Residue swaps in a nanobody against a DUF4352 domain-containing protein

The nanobody covers a patch of strands and loops on a DUF4352 domain-containing protein from Pseudomonadota, where charged and polar side chains lie beside hydrophobic ones. All structures and outcomes described here are computed predictions, plausible but untested by experiment.

Target sequence: MTETGSAEGQVVEAVRSGDILTLKVRFKPIVPGKTEMVYSQITQNDYEDSFYVIAGNKKHLLLKDSNDKPLTNPKLVLKTSKDAPIAGAWQGKFPAPPKDITEVSLTIPGVETFDAIKITDR

Starting nanobody sequence: QVQLVESGGGLVQAGGSLRLSCAASGFTLSDEPTHWYRQAPGKEREWVAAISSRSGRTHYADSVKGRFTISRDNAKNTVYLQMNSLKPEDTAVYYCNVVLITSSGGLEDYWGQGTQVTVSA

Here is the predicted structure of the unmutated complex.
């Protein structure tokens, strides 16, 4: 559920390959005809405090590219419609947890935490 | 197979009540947001109500707030729409709807066949 309640996210992919865990979320409309800006940018505080995976007892932050940009959507805007099944999409890349960790939680700003996400190994 | 079957429609006098049911099979309703829509003859389909997955938070169109209540019975895998204080303008075919993830990872709408509600003056 997003903060305003216009949409609900569902994790559609949680894949560990090598040193990378890739998470993908699709947002389903709840209240049609809304535009919700979930976040407009990623500040350093947002990066540290609002984007993370919990794996076991460890917190993992988003991976960054060579330009120090987090590997995720730089902003997230959702648009709900009575005529479309999708309001938006999000993805992010994190350090892969140890292989004995089979479930994680995901937190992103303005969205209720996703718990009990089962990892697929590839 | 994913299937949604609406029931409980009928003819009722203005001011009366009806309870619609949407029975689901082939998936677990509590894992998915569920919607009621309605469509009157010659009009576009109109959103009526939604219930979120797991938390069960409810949302309503302004035209039905205070009169309609959406609820879910997880044991019966069924969503309900309690319609009170019915008005002639509530006359429509009522559909339940879910959006599911396909095997290819996309999202697809699923609809029931609908149930007719007719409210006489």
């Amino acid at each position: 559920m997003t903060e305003t309640g216009s949409a609900e996210g569902q994790v559609v992919e949680a894949v560990r390959s090598g040193d990378i865990l890739t998470l993908k979320v699709r947002f389903k409309p709840i209240v049609p005809g809304k535009t919700e800006m979930v976040y407009s940018q990623i500040t350093q505080n947002d990066y540290e405090d609002s984007f993370y995976v919990i794996a076991g007892n460890k917190k993992h932050l988003l991976l960054k590219d060579s330009n120090d940009k987090p590997l995720t959507n730089p902003k997230l805007v959702l648009k709900t419609s009575k005529d479309a099944p999708i309001a938006g999409a999000w993805q992010g890349k994190f350090p892969a947890p140890p292989k004995d960790i089979t479930e994680v939680s995901l937190t992103i700003p303005g969205v209720e935490t996703f718990d009990a996400i089962k990892i697929t190994d590839r | 197979q994913v299937q949604l079957v609406e029931s409980g429609g009928g003819l009722v006098q203005a001011g009366g009540s009806l309870r619609l049911s949407c029975a689901a099979s082939g998936f677990t309703l509590s894992d998915e947001p569920t919607h009621w829509y309605r469509q009157a003859p010659g009009k576009e389909r109109e959103w009526v109500a939604a219930i979120s997955s797991r938390s069960g938070r409810t949302h309503y169109a302004d035209s039905v707030k205070g009169r309609f209540t959406i609820s879910r019975d997880n044991a019966k895998n069924t969503v309900y729409l309690q319609m009170n204080s019915l008005k002639p303008e509530d006359t429509a075919v009522y559909y339940c709807n879910v959006v599911l993830i396909t095997s290819s990872g996309g999202l697809e709408d699923y609809w029931g066949q609908g149930t007719q509600v007719t409210v006489s003056a």

Initially, binder Ser53 hydrogen bonds to target Glu8, and binder Glu32 forms a salt bridge with target Lys28. Binder Pro33, His35, Trp47, Ala50 and His59 gather around the target's Ile30–Pro32 loop, while CDR3 reaches target Val12, Pro85 and Ile86. Each design is made from, and compared with, the baseline, meaning the best sequence so far.

1. Predicted binding strength for S53D+L100Y+D109E is far lower than for the baseline. Binder Ser53 donates or accepts hydrogen bonds with target Glu8, so an aspartate here may be repelled. The variant has no reliable pose, however, and the peripheral CDR3 swaps could also contribute.

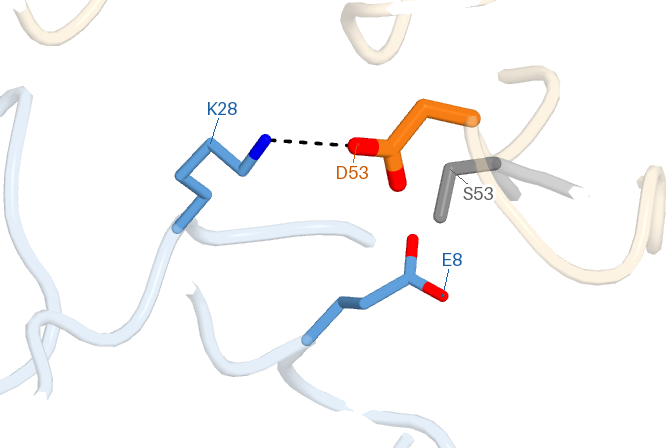
S53D near target Glu8 and Lys28, with the old side chain gray, the new one orange and target residues blue. Only one of the repeated predictions is pictured each time, with dashes for its possible hydrogen bonds; some don't hold up in repeat predictions, and the text doesn't count them.

2. The computed effect of D31F+H59N on binding is strongly unfavorable. In the baseline, binder Asp31 only grazes target Gln10, whereas binder His59 rests against target Ile30 and Val31. Asparagine may cover that hydrophobic loop less well, but the variant cannot be placed confidently and neither swap is isolated.

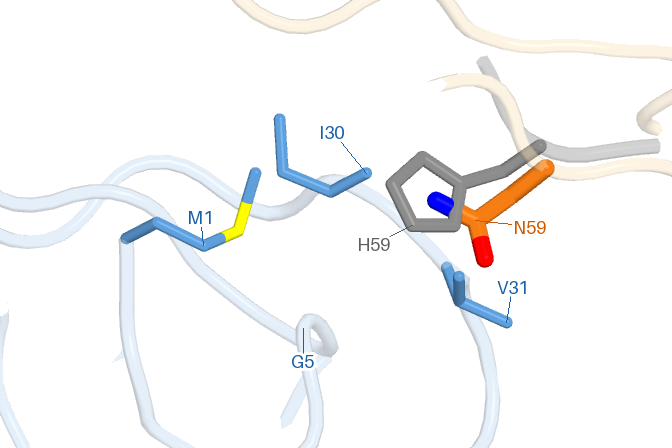
H59N beside target Met1, Gly5, Ile30 and Val31.

3. For E32F+S52T+I101P, modelled affinity declines sharply. No dependable complex emerges. Phenylalanine cannot keep the salt bridge to target Lys28, and proline may distort CDR3 where binder Ile101 meets target Gln10 and Val12. Binder Ser52 has only marginal contacts to lose.

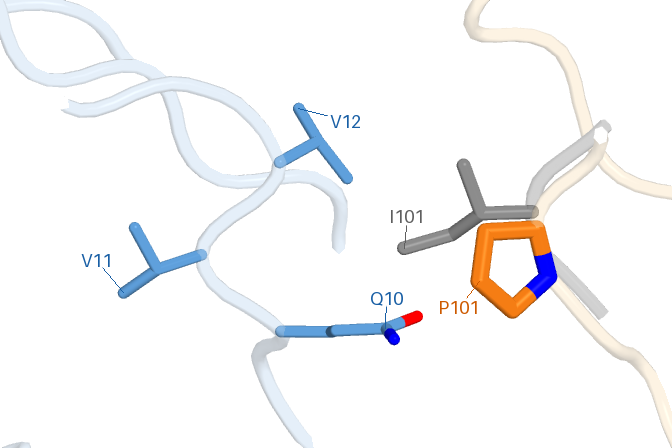
I101P with target Gln10, Val11 and Val12.

4. The prediction for D31Q+I101Y is a probable loss in affinity. Both replaced binder residues lie near target Gln10, and Ile101 also leans on target Val12. The variant's placement is uncertain, so its contacts cannot explain the loss.

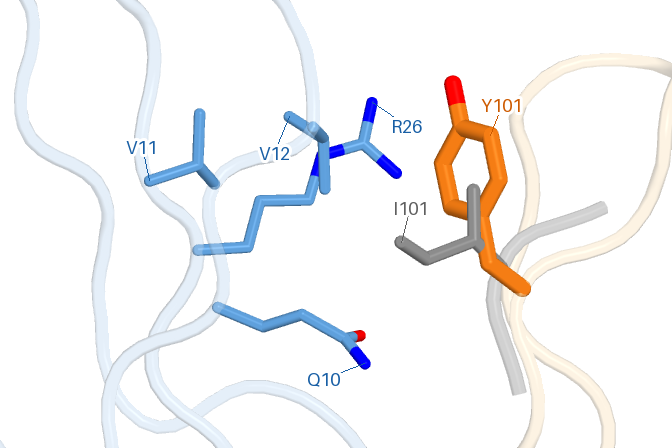
I101Y with target Gln10, Val11, Val12 and Arg26.

5. Computed binding strength for S53R falls far below the baseline. Although arginine complements the charge of target Glu8, no convincing pose results. The small binder serine, which hydrogen bonds to that glutamate through both backbone and side chain, probably offers a geometry that arginine cannot match.

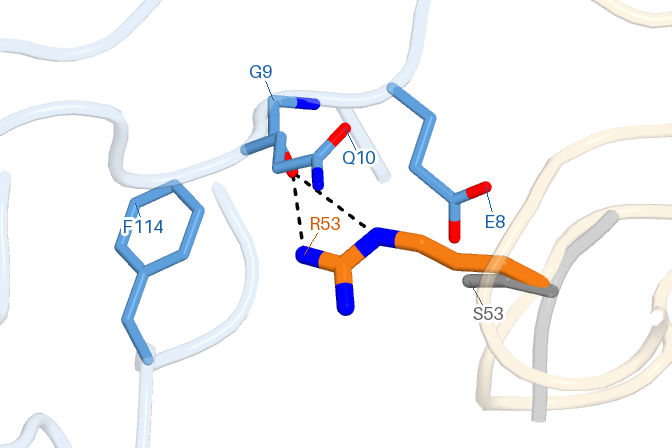
S53R near target Glu8, Gly9, Gln10 and Phe114.

6. The expected effect of A50W+S53H on binding is highly unfavorable. Rings replace binder Ala50, which touches target Ile30, and binder Ser53, the partner of target Glu8. Crowding is a plausible cause, though there is no trustworthy pose to confirm it.

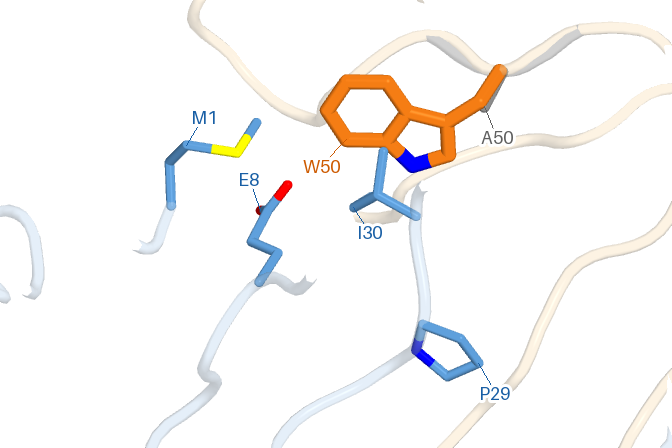
A50W laid onto the baseline pose, with target Met1, Glu8, Pro29 and Ile30.

7. For S52H+S103R, predicted affinity improves. Binder Ser52 merely brushes the target, whereas His52 hydrogen bonds to target Glu8 and lies against target Ile30. A polar ring appears well suited to this boundary between charged and hydrophobic surface. Binder residue 103 makes no persistent contact before or after, although its contribution cannot be excluded. Both swaps enter the baseline.

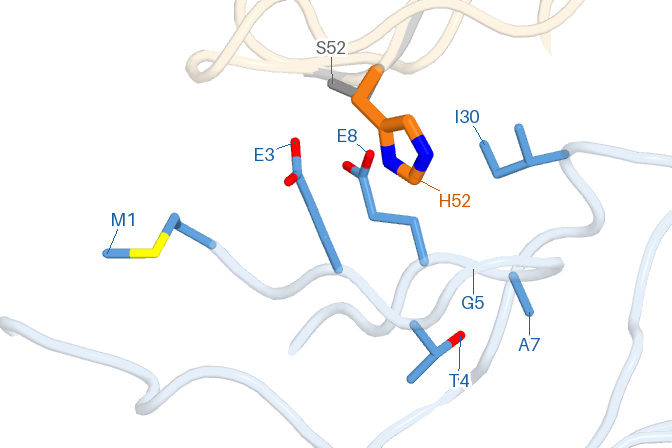
S52H among target Met1, Gly5, Glu8 and Ile30.

8. The model points to a large loss in affinity for E32Y. Tyrosine removes the charge that pairs binder Glu32 with target Lys28, and the complex becomes poorly defined. This single swap suggests that the salt bridge matters, though added bulk may also hurt.

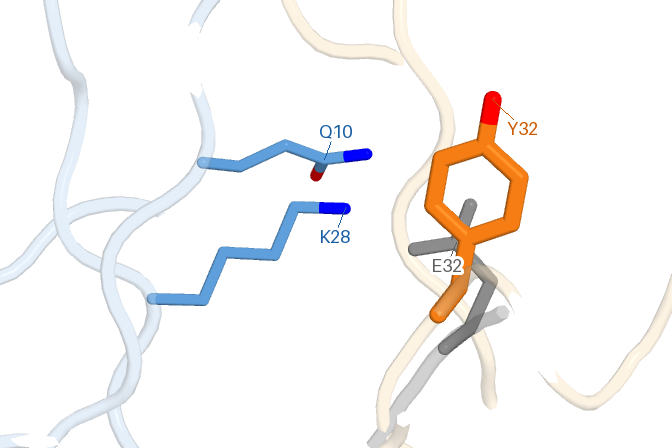
E32Y beside target Gln10 and Lys28.

9. Modelled binding strength for R57I+V99D is much lower than for the baseline. Binder Arg57 only skims target Gly5, while binder Val99 contacts target Pro85 and Lys28 and forms a backbone hydrogen bond to the latter. Without a credible pose for the variant, the loss cannot be traced to either swap.

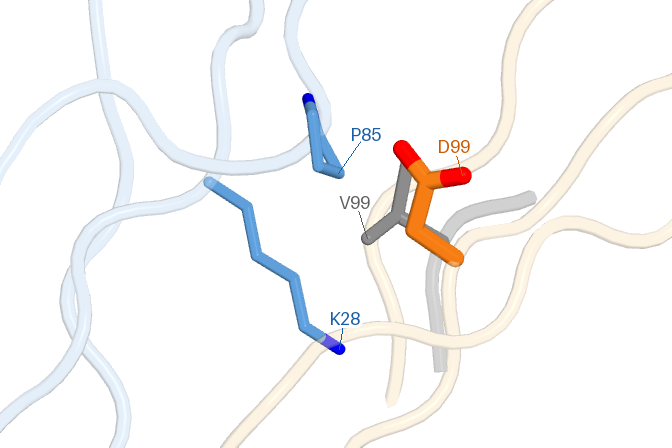
V99D with target Lys28 and Pro85.

10. The predicted effect of A50Y on binding is strongly unfavorable. The methyl group of binder Ala50 already reaches target Ile30, probably leaving too little room for a ring. The variant finds no reliable placement.

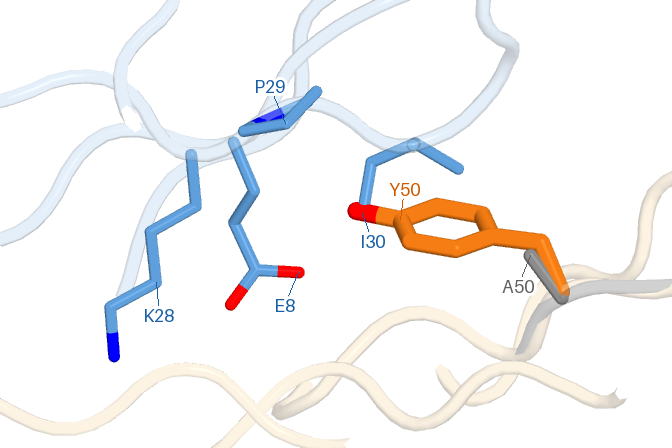
A50Y laid onto the baseline pose, with target Glu8, Lys28, Pro29 and Ile30.

11. For S55N+V99L, computed affinity improves. Binder Asn55 lightly touches target Glu112, where serine had no steady partner. Binder Leu99 keeps the backbone hydrogen bond to target Lys28 and the packing against Pro85, but no longer packs against the lysine. Binder Ile101 trades target Gln10 for Lys28, and binder Leu107 leaves target Arg26 and Lys28. These mixed changes do not clearly explain the gain. Both swaps are carried forward.

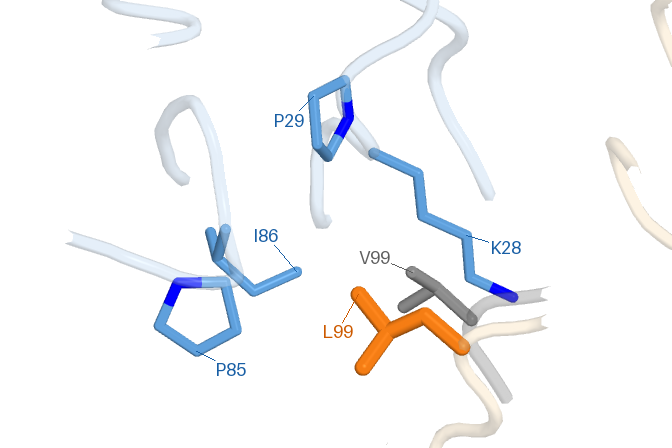
V99L with target Lys28, Pro29, Pro85 and Ile86.

12. The prediction for H35W+L107I is a probable large loss in affinity. Binder Trp35 hydrogen bonds to the backbone of target Ile30, whereas histidine used Pro29, and binder His59 loses its packing against Ile30. Binder Ile107, like leucine, touches target Pro85 and Ile86. The larger ring may disturb the fit around the loop, but the swaps are not separated.

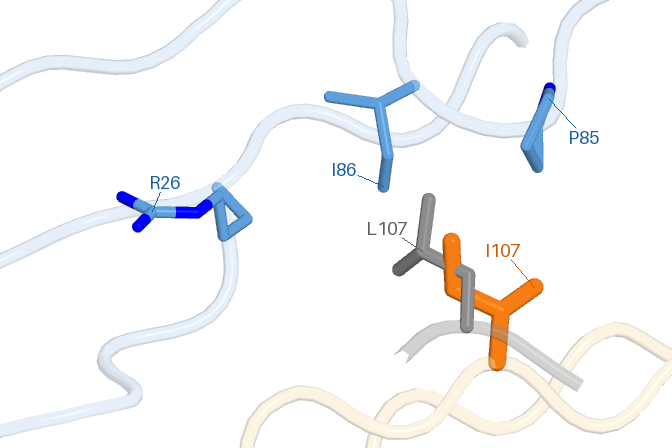
L107I with target Arg26, Pro85 and Ile86.

13. Predicted binding strength for I101W is higher than for the baseline. Binder Trp101 retains contact with target Val12, Arg26 and Lys28, adds Phe27 and Ile86, and hydrogen bonds to Gln10. The indole seems to suit this patch by combining a broad nonpolar face with a hydrogen bond donor. Binder Asp31 and Glu32 also gain hydrogen bonds to target Gln10, and binder Asn55 meets target Met1. This apparently outweighs the lost links from binder His35, Glu44 and His59 to target Pro29, Lys82 and Ile30, respectively. The swap is kept.

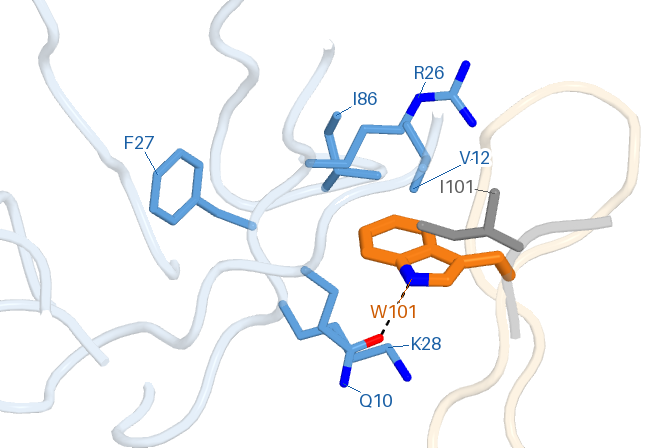
I101W among target Gln10, Val12, Arg26, Phe27, Lys28 and Ile86.

14. The modelled effect of R54N+L99E+L100F on binding is favorable. Binder Glu99 preserves the backbone hydrogen bond to target Lys28 but drops the baseline leucine's packing against target Pro29. Binder residue 54 still lacks a steady contact, residue 100 still only grazes target Lys28, and binder Asp31 loses its bond to target Gln10. The contacts do not account for the gain, although an acid near the lysine might help electrostatically. All three swaps join the baseline.

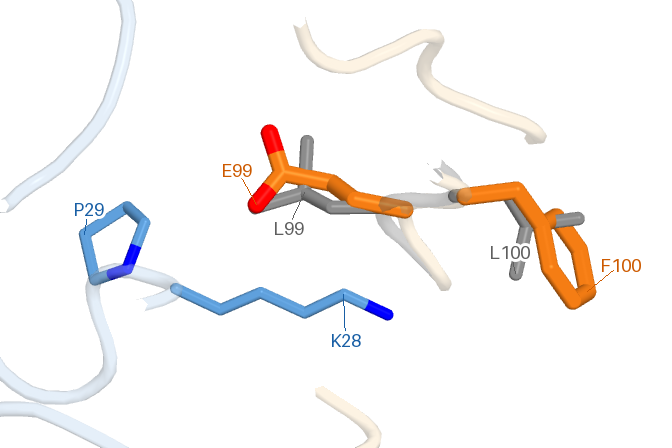
L99E+L100F beside target Lys28 and Pro29.

15. For A50T+S53R, expected affinity declines steeply. Binder Ala50 now has only slight contact with target Ile30, but binder Ser53 still holds target Glu8. No dependable pose remains, and design 5 suggests that the arginine alone could be enough to cause this.

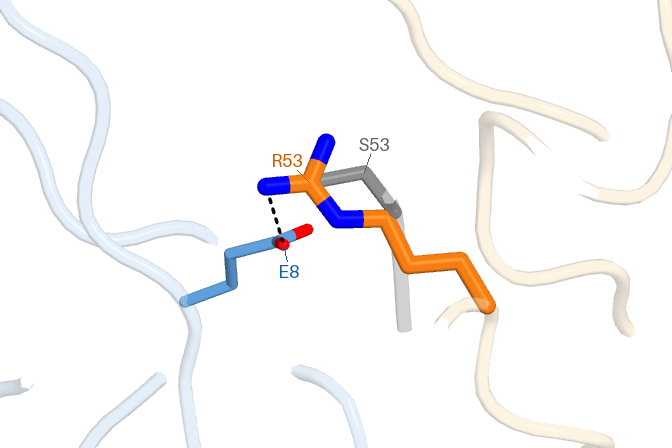
S53R beside target Glu8.

16. The model indicates a likely loss in affinity for W101L. Binder Leu101 touches target Gln10, Arg26 and Lys28 but gives up Val12, Phe27 and Ile86. Target Gln10 also loses its hydrogen bonds to binder residues 101 and 32. New contacts from binder Leu107 to target Pro29 and Pro85 apparently fail to compensate, supporting the value of the indole.

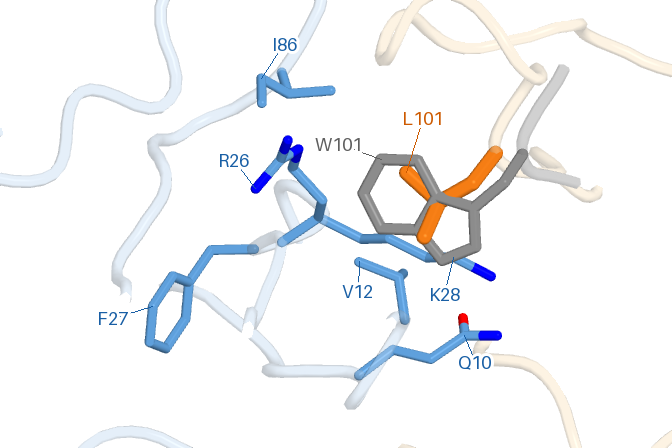
W101L among target Gln10, Val12, Arg26, Phe27, Lys28 and Ile86.

17. Computed binding strength for A50M+H52D+L107F is far below the baseline. There, binder His52 nestles against target Met1, Gly5 and Ile30, hydrogen bonding to Glu8 and the Gly5 backbone. Aspartate may repel that glutamate, while the other swaps add bulk near target Ile30, Lys28 and Ile86. The variant's pose is too uncertain to distinguish these causes.

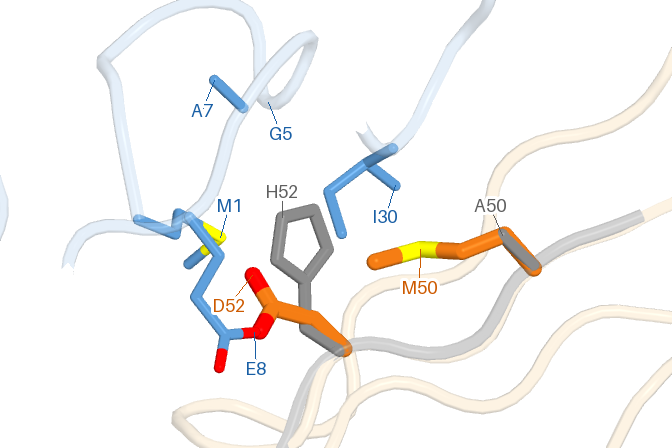
A50M+H52D laid onto the baseline pose, with target Met1, Gly5, Ala7, Glu8 and Ile30.

18. The predicted effect of P33S on binding is highly unfavorable. Binder Pro33 sits against target Glu8, Lys28 and Ile30, and no well-defined complex forms with serine. The swap probably removes both nonpolar packing and a constraint on the shape of CDR1.

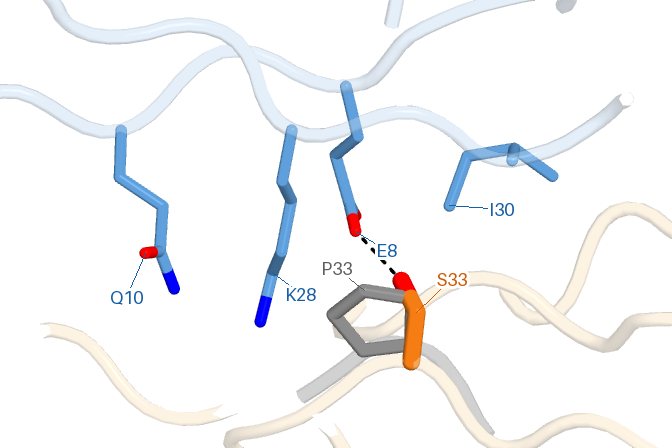
P33S with target Glu8, Gln10, Lys28 and Ile30.

The best overall is design 14, which is predicted to bind far better than the starting nanobody and has a confidently modelled interface. Relative to the start, it carries S52H+R54N+S55N+V99E+L100F+I101W+S103R.

Final sequence: QVQLVESGGGLVQAGGSLRLSCAASGFTLSDEPTHWYRQAPGKEREWVAAIHSNNGRTHYADSVKGRFTISRDNAKNTVYLQMNSLKPEDTAVYYCNVEFWTRSGGLEDYWGQGTQVTVSA

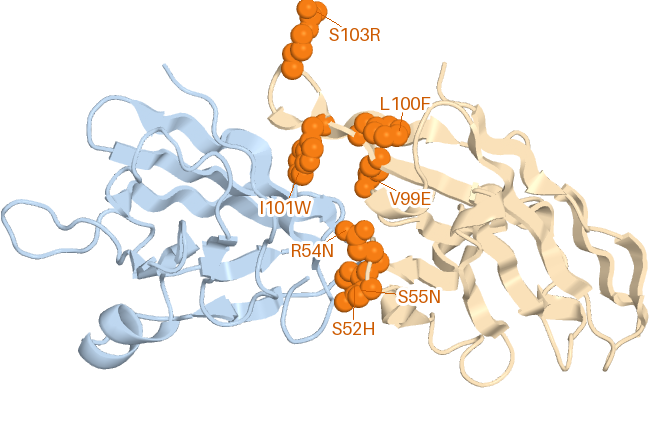
The final complex, with the target pale blue, the binder pale orange and side chains that differ from the start as orange spheres.

The predictions favor a binder that fits closely around target Glu8, Lys28 and Ile30. Single swaps support a small hydrogen bonding serine at binder position 53, an acid at 32, a rigid proline at 33 and a small residue at 50. At binder position 101, tryptophan outperforms isoleucine and leucine, probably because it spans the target surface from Val12 to Ile86 while bonding to Gln10.

Combined swaps give less direct support for histidine at binder positions 35, 52 and 59, around the target's hydrophobic loop. Binder position 99 keeps its backbone bond to target Lys28 as valine, leucine or glutamate, and the individual value of the swaps at 54, 55, 100 and 103 is unresolved. On the binder, the predictions favor avoiding aromatic bulk at 50, large or charged residues at 53, acids facing target Glu8, and the loss of Glu32 or Pro33.